Biochemist: The target is 6,7-dimethyl-8-ribityllumazine synthase from Bacteroidota: MIAIVKSNFNQEVTDALLKGCIDCLNETSTPFELFEVPGAVETVGFSNKLVAAKKYAGLIVIGAVIKGDTDHYEYVCDYVVQGHATLAATSPIPIIFGILTTQNEELALERALPTKMNKGKEFAITALEMIELYAKAT

The starting nanobody, numbered sequentially, is: QVQLVESGGGLVQAGGSLRLSCAASGSISNVKWTGWYRQAPGKQRELVAAIFSSGYTEYADSVKGRFTLSRDNAKNTVYLQMNSLKPEDTAVYYCNVFRGGNYWGQGTQVTVSS

Folding the sequences together gives this model.
Amino acid sequence: MIAIVKSNFNQEVTDALLKGCIDCLNETSTPFELFEVPGAVETVGFSNKLVAAKKYAGLIVIGAVIKGDTDHYEYVCDYVVQGHATLAATSPIPIIFGILTTQNEELALERALPTKMNKGKEFAITALEMIELYAKAT
Amino acid sequence: QVQLVESGGGLVQAGGSLRLSCAASGSISNVKWTGWYRQAPGKQRELVAAIFSSGYTEYADSVKGRFTLSRDNAKNTVYLQMNSLKPEDTAVYYCNVFRGGNYWGQGTQVTVSS
Repeated sequence: MIAIVKSNFNQEVTDALLKGCIDCLNETSTPFELFEVPGAVETVGFSNKLVAAKKYAGLIVIGAVIKGDTDHYEYVCDYVVQGHATLAATSPIPIIFGILTTQNEELALERALPTKMNKGKEFAITALEMIELYAKAT
Repeated sequence: QVQLVESGGGLVQAGGSLRLSCAASGSISNVKWTGWYRQAPGKQRELVAAIFSSGYTEYADSVKGRFTLSRDNAKNTVYLQMNSLKPEDTAVYYCNVFRGGNYWGQGTQVTVSS
């Protein structure tokens, strides 16, 4: 069972990531639960709760942080990178960092769309690989 | 919770056209996406076209320029206009809706003869 923690901010981008991810998990018959949170920042604390529930073999975190006209972008990026790096270092299960950080929406859509770079599929593949690797290390 | 019924499949000669319809039993105006997949014998189901809640539409490269996805929210119906059909378009076509989970139709056969 994989948990997907998806930010709803920049929903066009994050829904595209989600579609690529889900299509891949369905192809491998991998069960999942979807959790939607307001923004990328909220993925950190909620992922921590899901790890503590001891119910999932791995987490996929999906989000998009797109640069605006203020320094808010840099603070959000720093928060999610540091938060998820800290959580991943102590987590008994893999946490896949699927948060895009781009200078504009066009770059984010290019990465997210299933008919383009389809990064959501890559996150799902990485999750499956890391679950196997974690199982070997324990 | 969402029931999907496809129609409009059939046999057509190469170069011809078909229009697939998918009638939904409930509103599709606020689903995350709707679209069409297809599965040829011995192959995996593949994406043909999808439309996101934002209105953004994507197409597989193999159908781009030949197929057009459209949506009629008043009728809760999704359409796939398929033009310039090729034998390699032969497959079972499935309607898909995502709303907290995947919903699939029963499929409609499209056969393109050379």

How does it sit?

Structural biologist: Every structure and outcome here is a model's prediction, plausible but unverified by experiment. The binder lies along a target helix. In CDR1, K32 forms salt bridges with target D15 and E36, while W33 rests on target L18 and K19. CDR2 reaches the helix and the target's L113–T115 loop. Framework Y37 hydrogen-bonds to target K19 and D23, and CDR3's F98 covers target I22 and L34.

Biochemist: Binder S53 grazes target D15. Is the binder improved by S53P?

Structural biologist: It appears not; predicted binding worsens. Proline makes no steady contact, and its rigid backbone may distort CDR2.

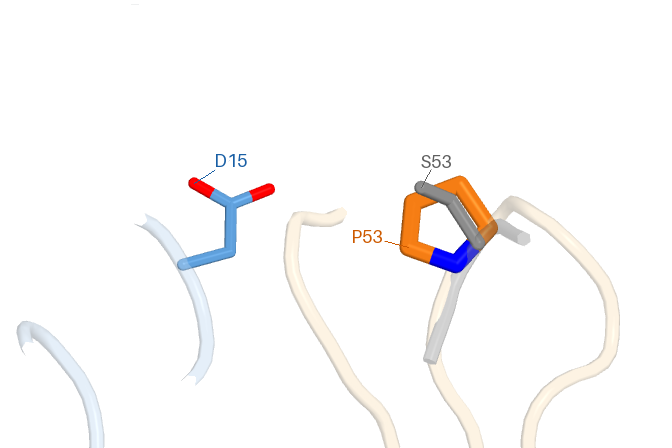
S53P near target D15, with the old side chain gray, the new one orange and the target blue. Only one of the repeated predictions is pictured each time, with dashes for its possible hydrogen bonds; the text follows the consensus of the predictions, so the two can differ.

Biochemist: Binder S54 lies against target E12. Tell me plainly whether S54T helps or harms.

Structural biologist: Neither, really, in the model. Threonine keeps that contact, and its extra methyl seems to add nothing.

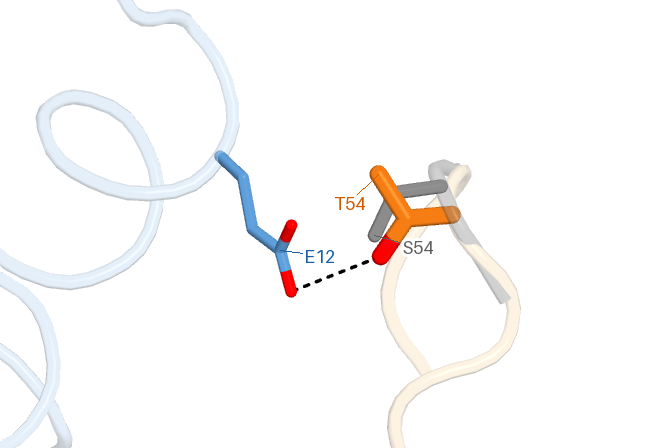
S54T beside target E12.

Biochemist: Binder S53 and Y59 only brush target D15 and T115, respectively. Does S53I+Y59D bind better or worse than the parent sequence?

Structural biologist: Predicted binding looks about equal. Both new residues remain peripheral, which probably explains the tolerance.

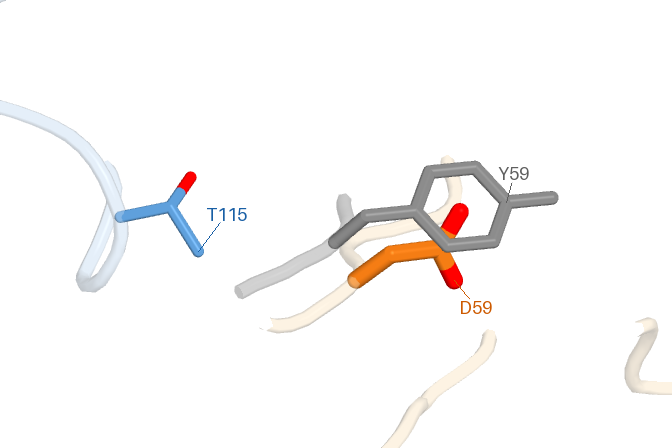
Y59D near target T115.

Biochemist: Any binding benefit from W33Y, at the tryptophan covering target L18 and K19?

Structural biologist: None; it's a large predicted liability. The mutant finds no convincing pose. Tyrosine's smaller ring may cover the leucine and the lysine's carbon chain less well.

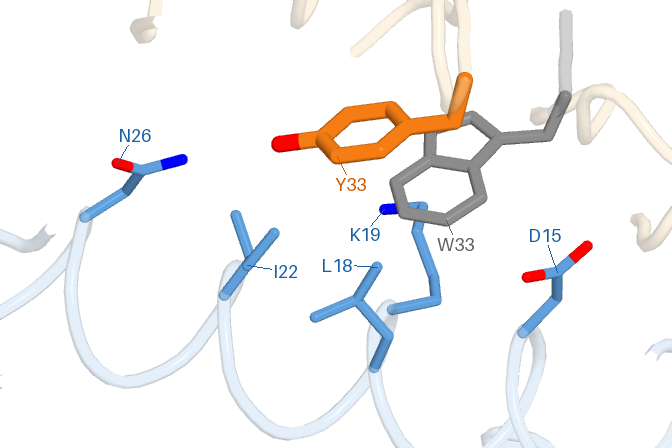
W33Y with target D15, L18, K19 and I22.

Biochemist: Is the binder improved by W33P+Y56V, which changes that tryptophan and the tyrosine touching target L113?

Structural biologist: It appears not; predicted binding falls sharply, with no reliable placement. Losing aromatic surface is a likely cause, though the replacements can't be separated.

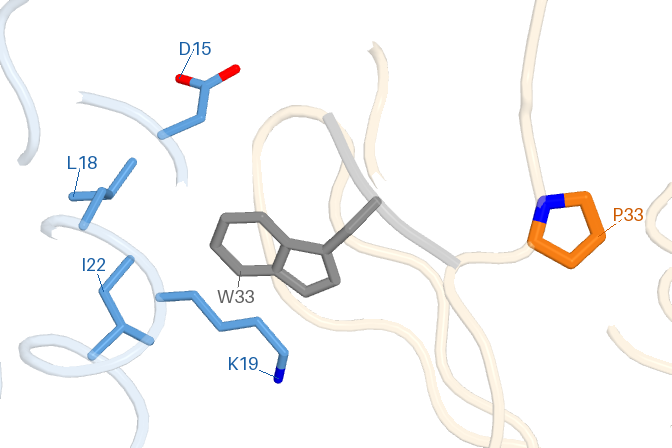
W33P laid onto the parent's pose, with target L18, K19 and I22.

Biochemist: Binder S53 skims target D15, and N102 skims target I22 and N26. Does S53K+N102D help or harm?

Structural biologist: It helps, by prediction, and becomes the parent sequence. K53 has no steady contact, but D102 hydrogen-bonds to target N26, whose amide suits a carboxylate partner. Binder F98 also gains target F32, while E58 loses packing on target T115. The hydrogen bond could explain the gain, but neither replacement is isolated.

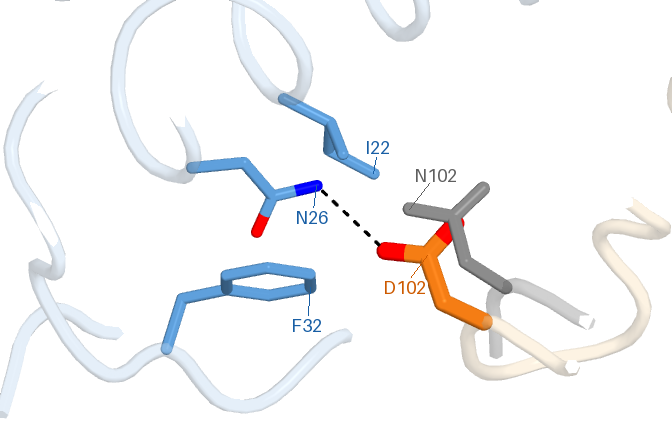
N102D with target I22, N26 and F32.

Biochemist: Binder F52 now sits on target D15, A16, K19 and P114. Does F52K leave binding better or worse?

Structural biologist: Far worse, the model says, with no settled pose. Lysine lacks a flat ring and would probably bring positive charge close to target K19.

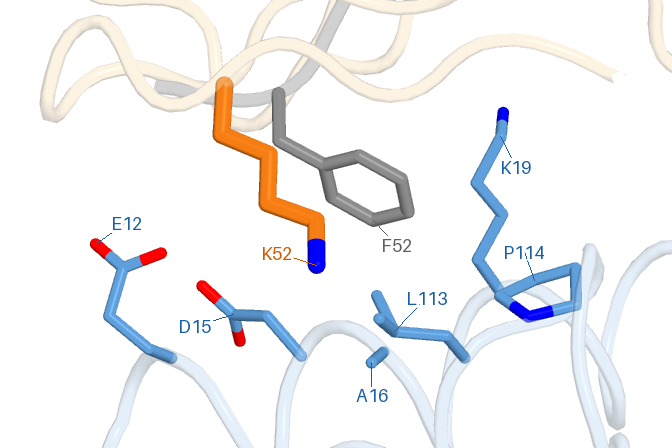
F52K with target D15, A16, K19 and P114.

Biochemist: Binder Y56 touches target L113 and hydrogen-bonds to T115; F98 covers target I22, F32 and L34. Any benefit from Y56F+F98I?

Structural biologist: None; the predicted cost is large, and the pose becomes uncertain. One replacement removes a hydrogen-bonding hydroxyl, the other a ring, and either could matter.

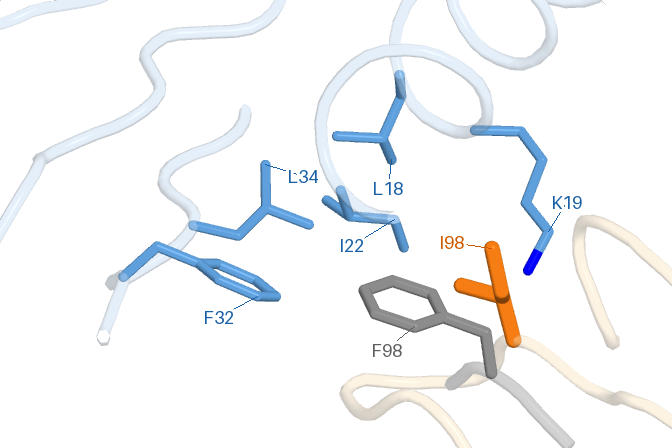
F98I with target I22, F32 and L34.

Biochemist: Binder K32 pairs with target D15 and E36 and lies on L18, though near the like-charged K6. Is K32L an improvement?

Structural biologist: It appears not; predicted binding is much worse. Leucine only grazes target L18 and L34, and the salt bridges vanish. Binder E58 also trades its bridge to target K19 for hydrogen bonds to T115. Pairing with the acids seems to outweigh any repulsion from K6.

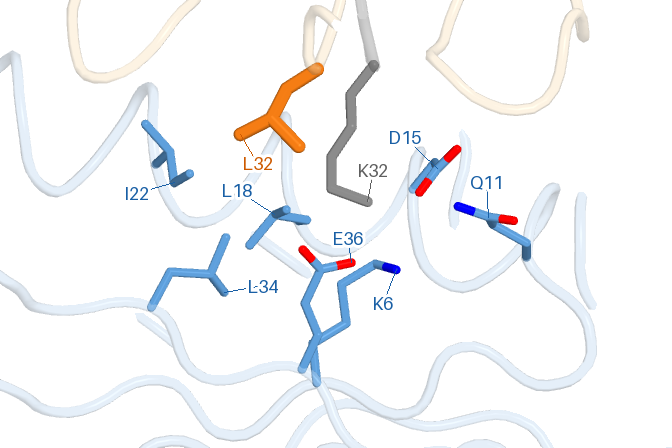
K32L with target K6, D15, L18 and E36.

Biochemist: Does F98N help or harm, replacing the ring over target I22, F32 and L34?

Structural biologist: It harms predicted binding. Asparagine hardly reaches I22, and salt bridges from binder K32 to target D15 and binder E58 to target K19 disappear. A small polar group probably suits this greasy patch poorly.

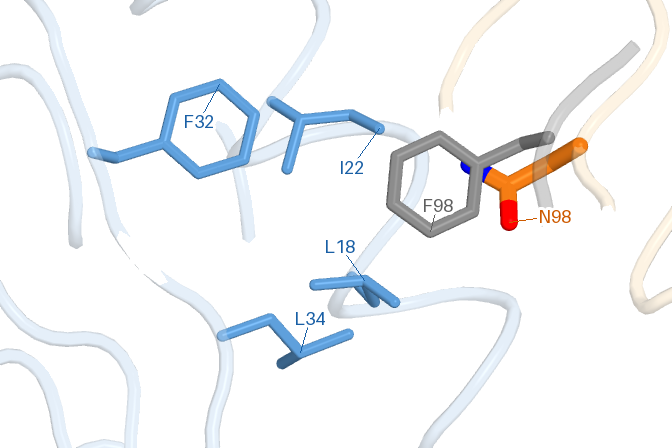
F98N with target I22, F32 and L34.

Biochemist: Binder F52 rests on the helix and target P114, while G100 brushes target L34. Is F52W+G100I better or worse than the parent sequence?

Structural biologist: Much worse, as modelled. W52 keeps the old contacts and adds target L113, while I100 touches nothing steadily. Binder W33 loses target I22, and E58 shifts from target K19 to T115. Extra bulk or lost glycine flexibility might be responsible; the contacts don't settle it.

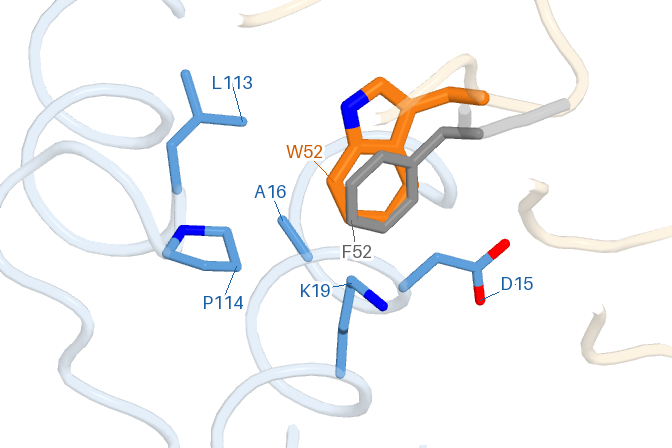
F52W with target D15, A16, K19, L113 and P114.

Biochemist: Any benefit from F52Y, at that same ring over target D15, A16, K19 and P114?

Structural biologist: Yes, a predicted benefit, and this becomes the parent sequence. Y52 keeps the helix contacts and exchanges P114 for L113. Binder Y37 and L47 gain packing on target K19, and L47 on P114, although E58 loses its K19 salt bridge. Tyrosine may fit this partly polar site without tryptophan's bulk, but no new hydrogen bond accounts for the gain.

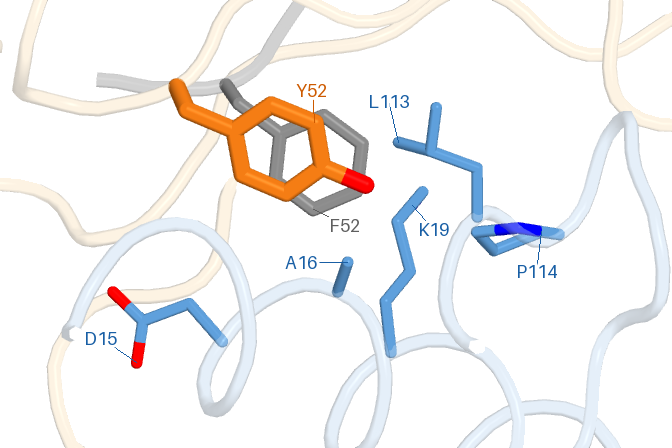
F52Y with target D15, A16, K19, L113 and P114.

Biochemist: Binder W33 and Y52 both touch target K19, with W33 also on L18 and Y52 on D15, A16 and L113. Is the binder improved by W33E+Y52E?

Structural biologist: It appears not; predicted binding collapses, leaving no trustworthy pose. Glutamates could pair with K19, but they probably sacrifice too much packing and put charge near target D15.

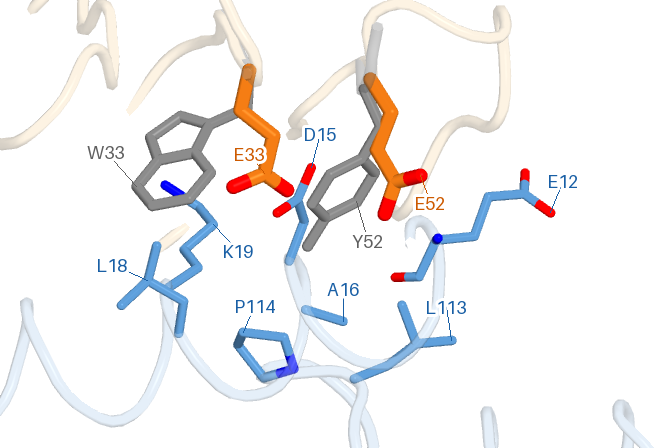
W33E+Y52E laid onto the parent's pose, with target D15, L18, K19 and L113.

Biochemist: Binder Y52 spans the helix and loop. E58 lies on target L113 and T115, hydrogen-bonding to the threonine's side chain and backbone. Does Y52W+E58D help or harm?

Structural biologist: It harms greatly in the prediction. W52 loses target D15 and gains P114, and the shorter D58 misses the backbone bond. Both mutants containing W52 fare badly, suggesting poor fit, but each carries another replacement.

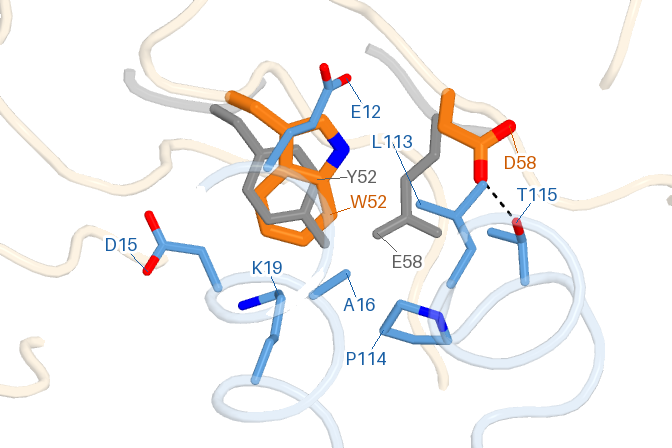
Y52W+E58D with target D15, K19, L113, P114 and T115.

Biochemist: Binder E58 holds target T115, and D102 bonds to target N26 near the like-charged D23. Is E58P+D102N better or worse?

Structural biologist: Far worse, by prediction. P58 retains only target L113, and N102 merely brushes target I22 and N26. The lost hydrogen bonds are a likely cause, and proline may also strain the backbone.

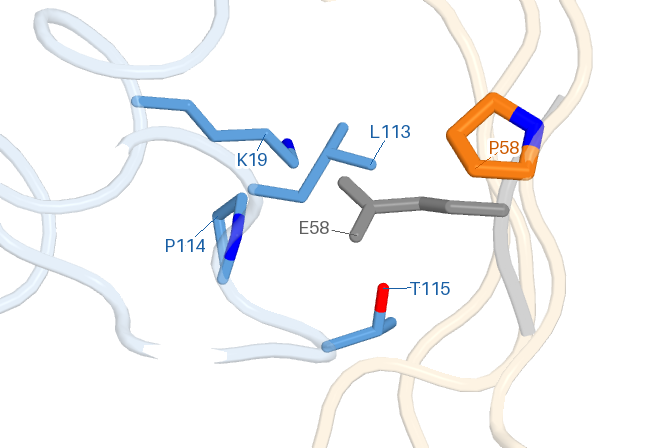
E58P with target L113, P114 and T115.

Biochemist: Binder W33 covers target L18 and K19, and F98 covers target I22 and L34. Any benefit from W33Y+F98L?

Structural biologist: None; it's a predicted liability. Y33 keeps only K19, and L98 trades L34 for L18. Binder D102 gains a salt bridge to target K19, but K32 loses its bridge to target D15. Leucine may partly fill in for tryptophan, which could explain a milder loss than with W33Y alone, though the parents differ.

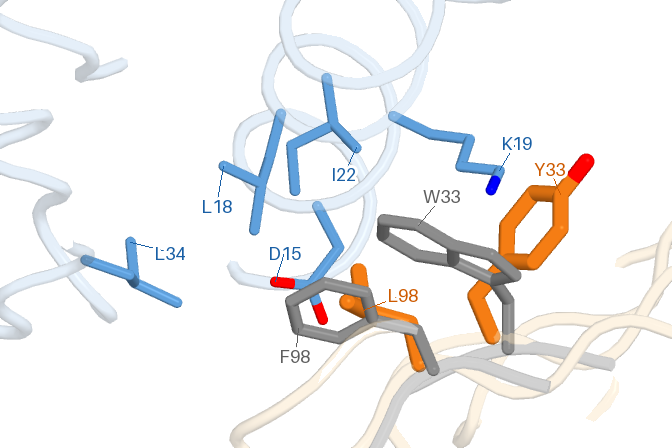
W33Y+F98L with target D15, L18, K19, I22 and L34.

Biochemist: Is the binder improved by Y59Q+F98L? Y59 skims target T115, and F98 lies on target I22 and L34.

Structural biologist: It appears not; predicted binding drops steeply. Q59 stays peripheral, L98 keeps only I22, and binder Y52 loses target L113. Removing the ring at 98 is a plausible cause, but these contacts don't explain the size of the drop.

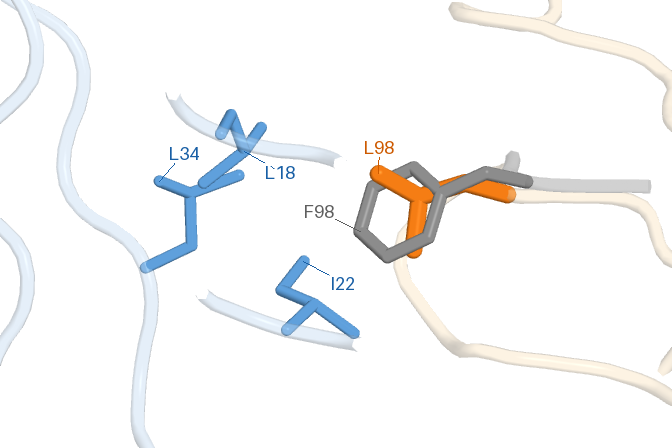
F98L with target L18, I22 and L34.

Biochemist: Binder F98 touches target I22 and L34, while G100 has no steady partner. Does F98Y+G100N help or harm?

Structural biologist: It helps, according to the model, and is carried forward. Y98 keeps only I22, N100 has no stable contact, and binder N96 loses a hydrogen bond to target K19. The contacts don't explain the improvement, and neither replacement can take the credit alone.

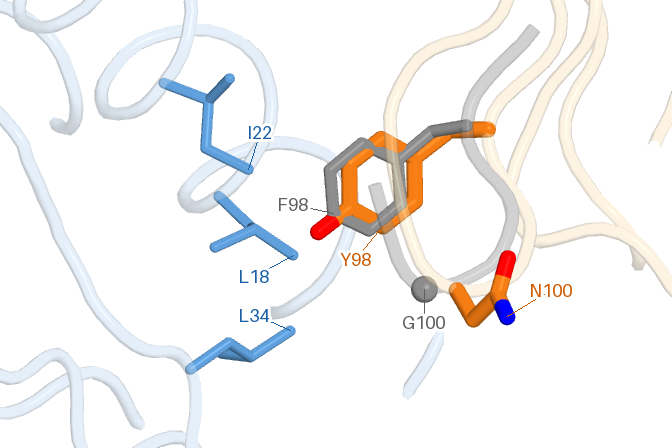
F98Y+G100N with target L18, I22 and L34.

Biochemist: Which design comes out best?

Structural biologist: That last mutant, carrying F52Y+S53K+F98Y+G100N+N102D. It has a confidently modelled interface and is predicted to bind far better than the start: QVQLVESGGGLVQAGGSLRLSCAASGSISNVKWTGWYRQAPGKQRELVAAIYKSGYTEYADSVKGRFTLSRDNAKNTVYLQMNSLKPEDTAVYYCNVYRNGDYWGQGTQVTVSS

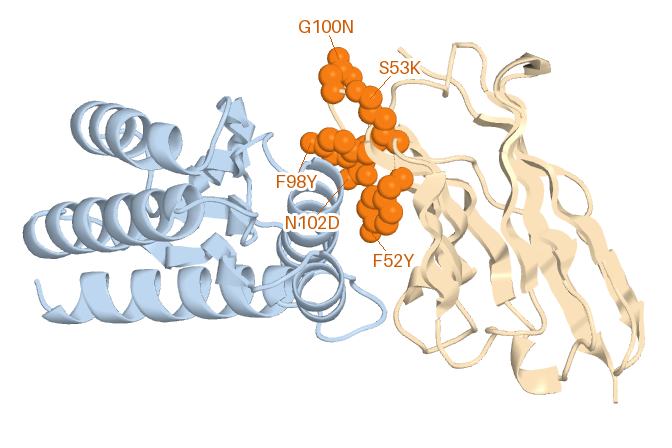
The final complex, target pale blue and binder pale orange, with side chains that differ from the start as orange spheres.

Biochemist: So what does this target want from a binder?

Structural biologist: The predictions favor aromatic rings along its helix: binder W33 over target L18 and K19, Y52 over target A16 and K19, and tyrosine or phenylalanine at 98 over target I22. Around these they favor polar partners, with binder K32 meeting target D15 and E36, E58 reaching target T115, and probably D102 bonding to target N26. Binder Y37 and Y56 keep their contacts too, though neither is changed alone.

Binder positions 53, 54 and 59 look more tolerant, apart from proline at 53. The predictions argue against shrinking the rings at 33 and 98, putting charge at 52 or making 32 hydrophobic. Less certainly, they disfavor tryptophan at 52 and a shorter side chain at 58.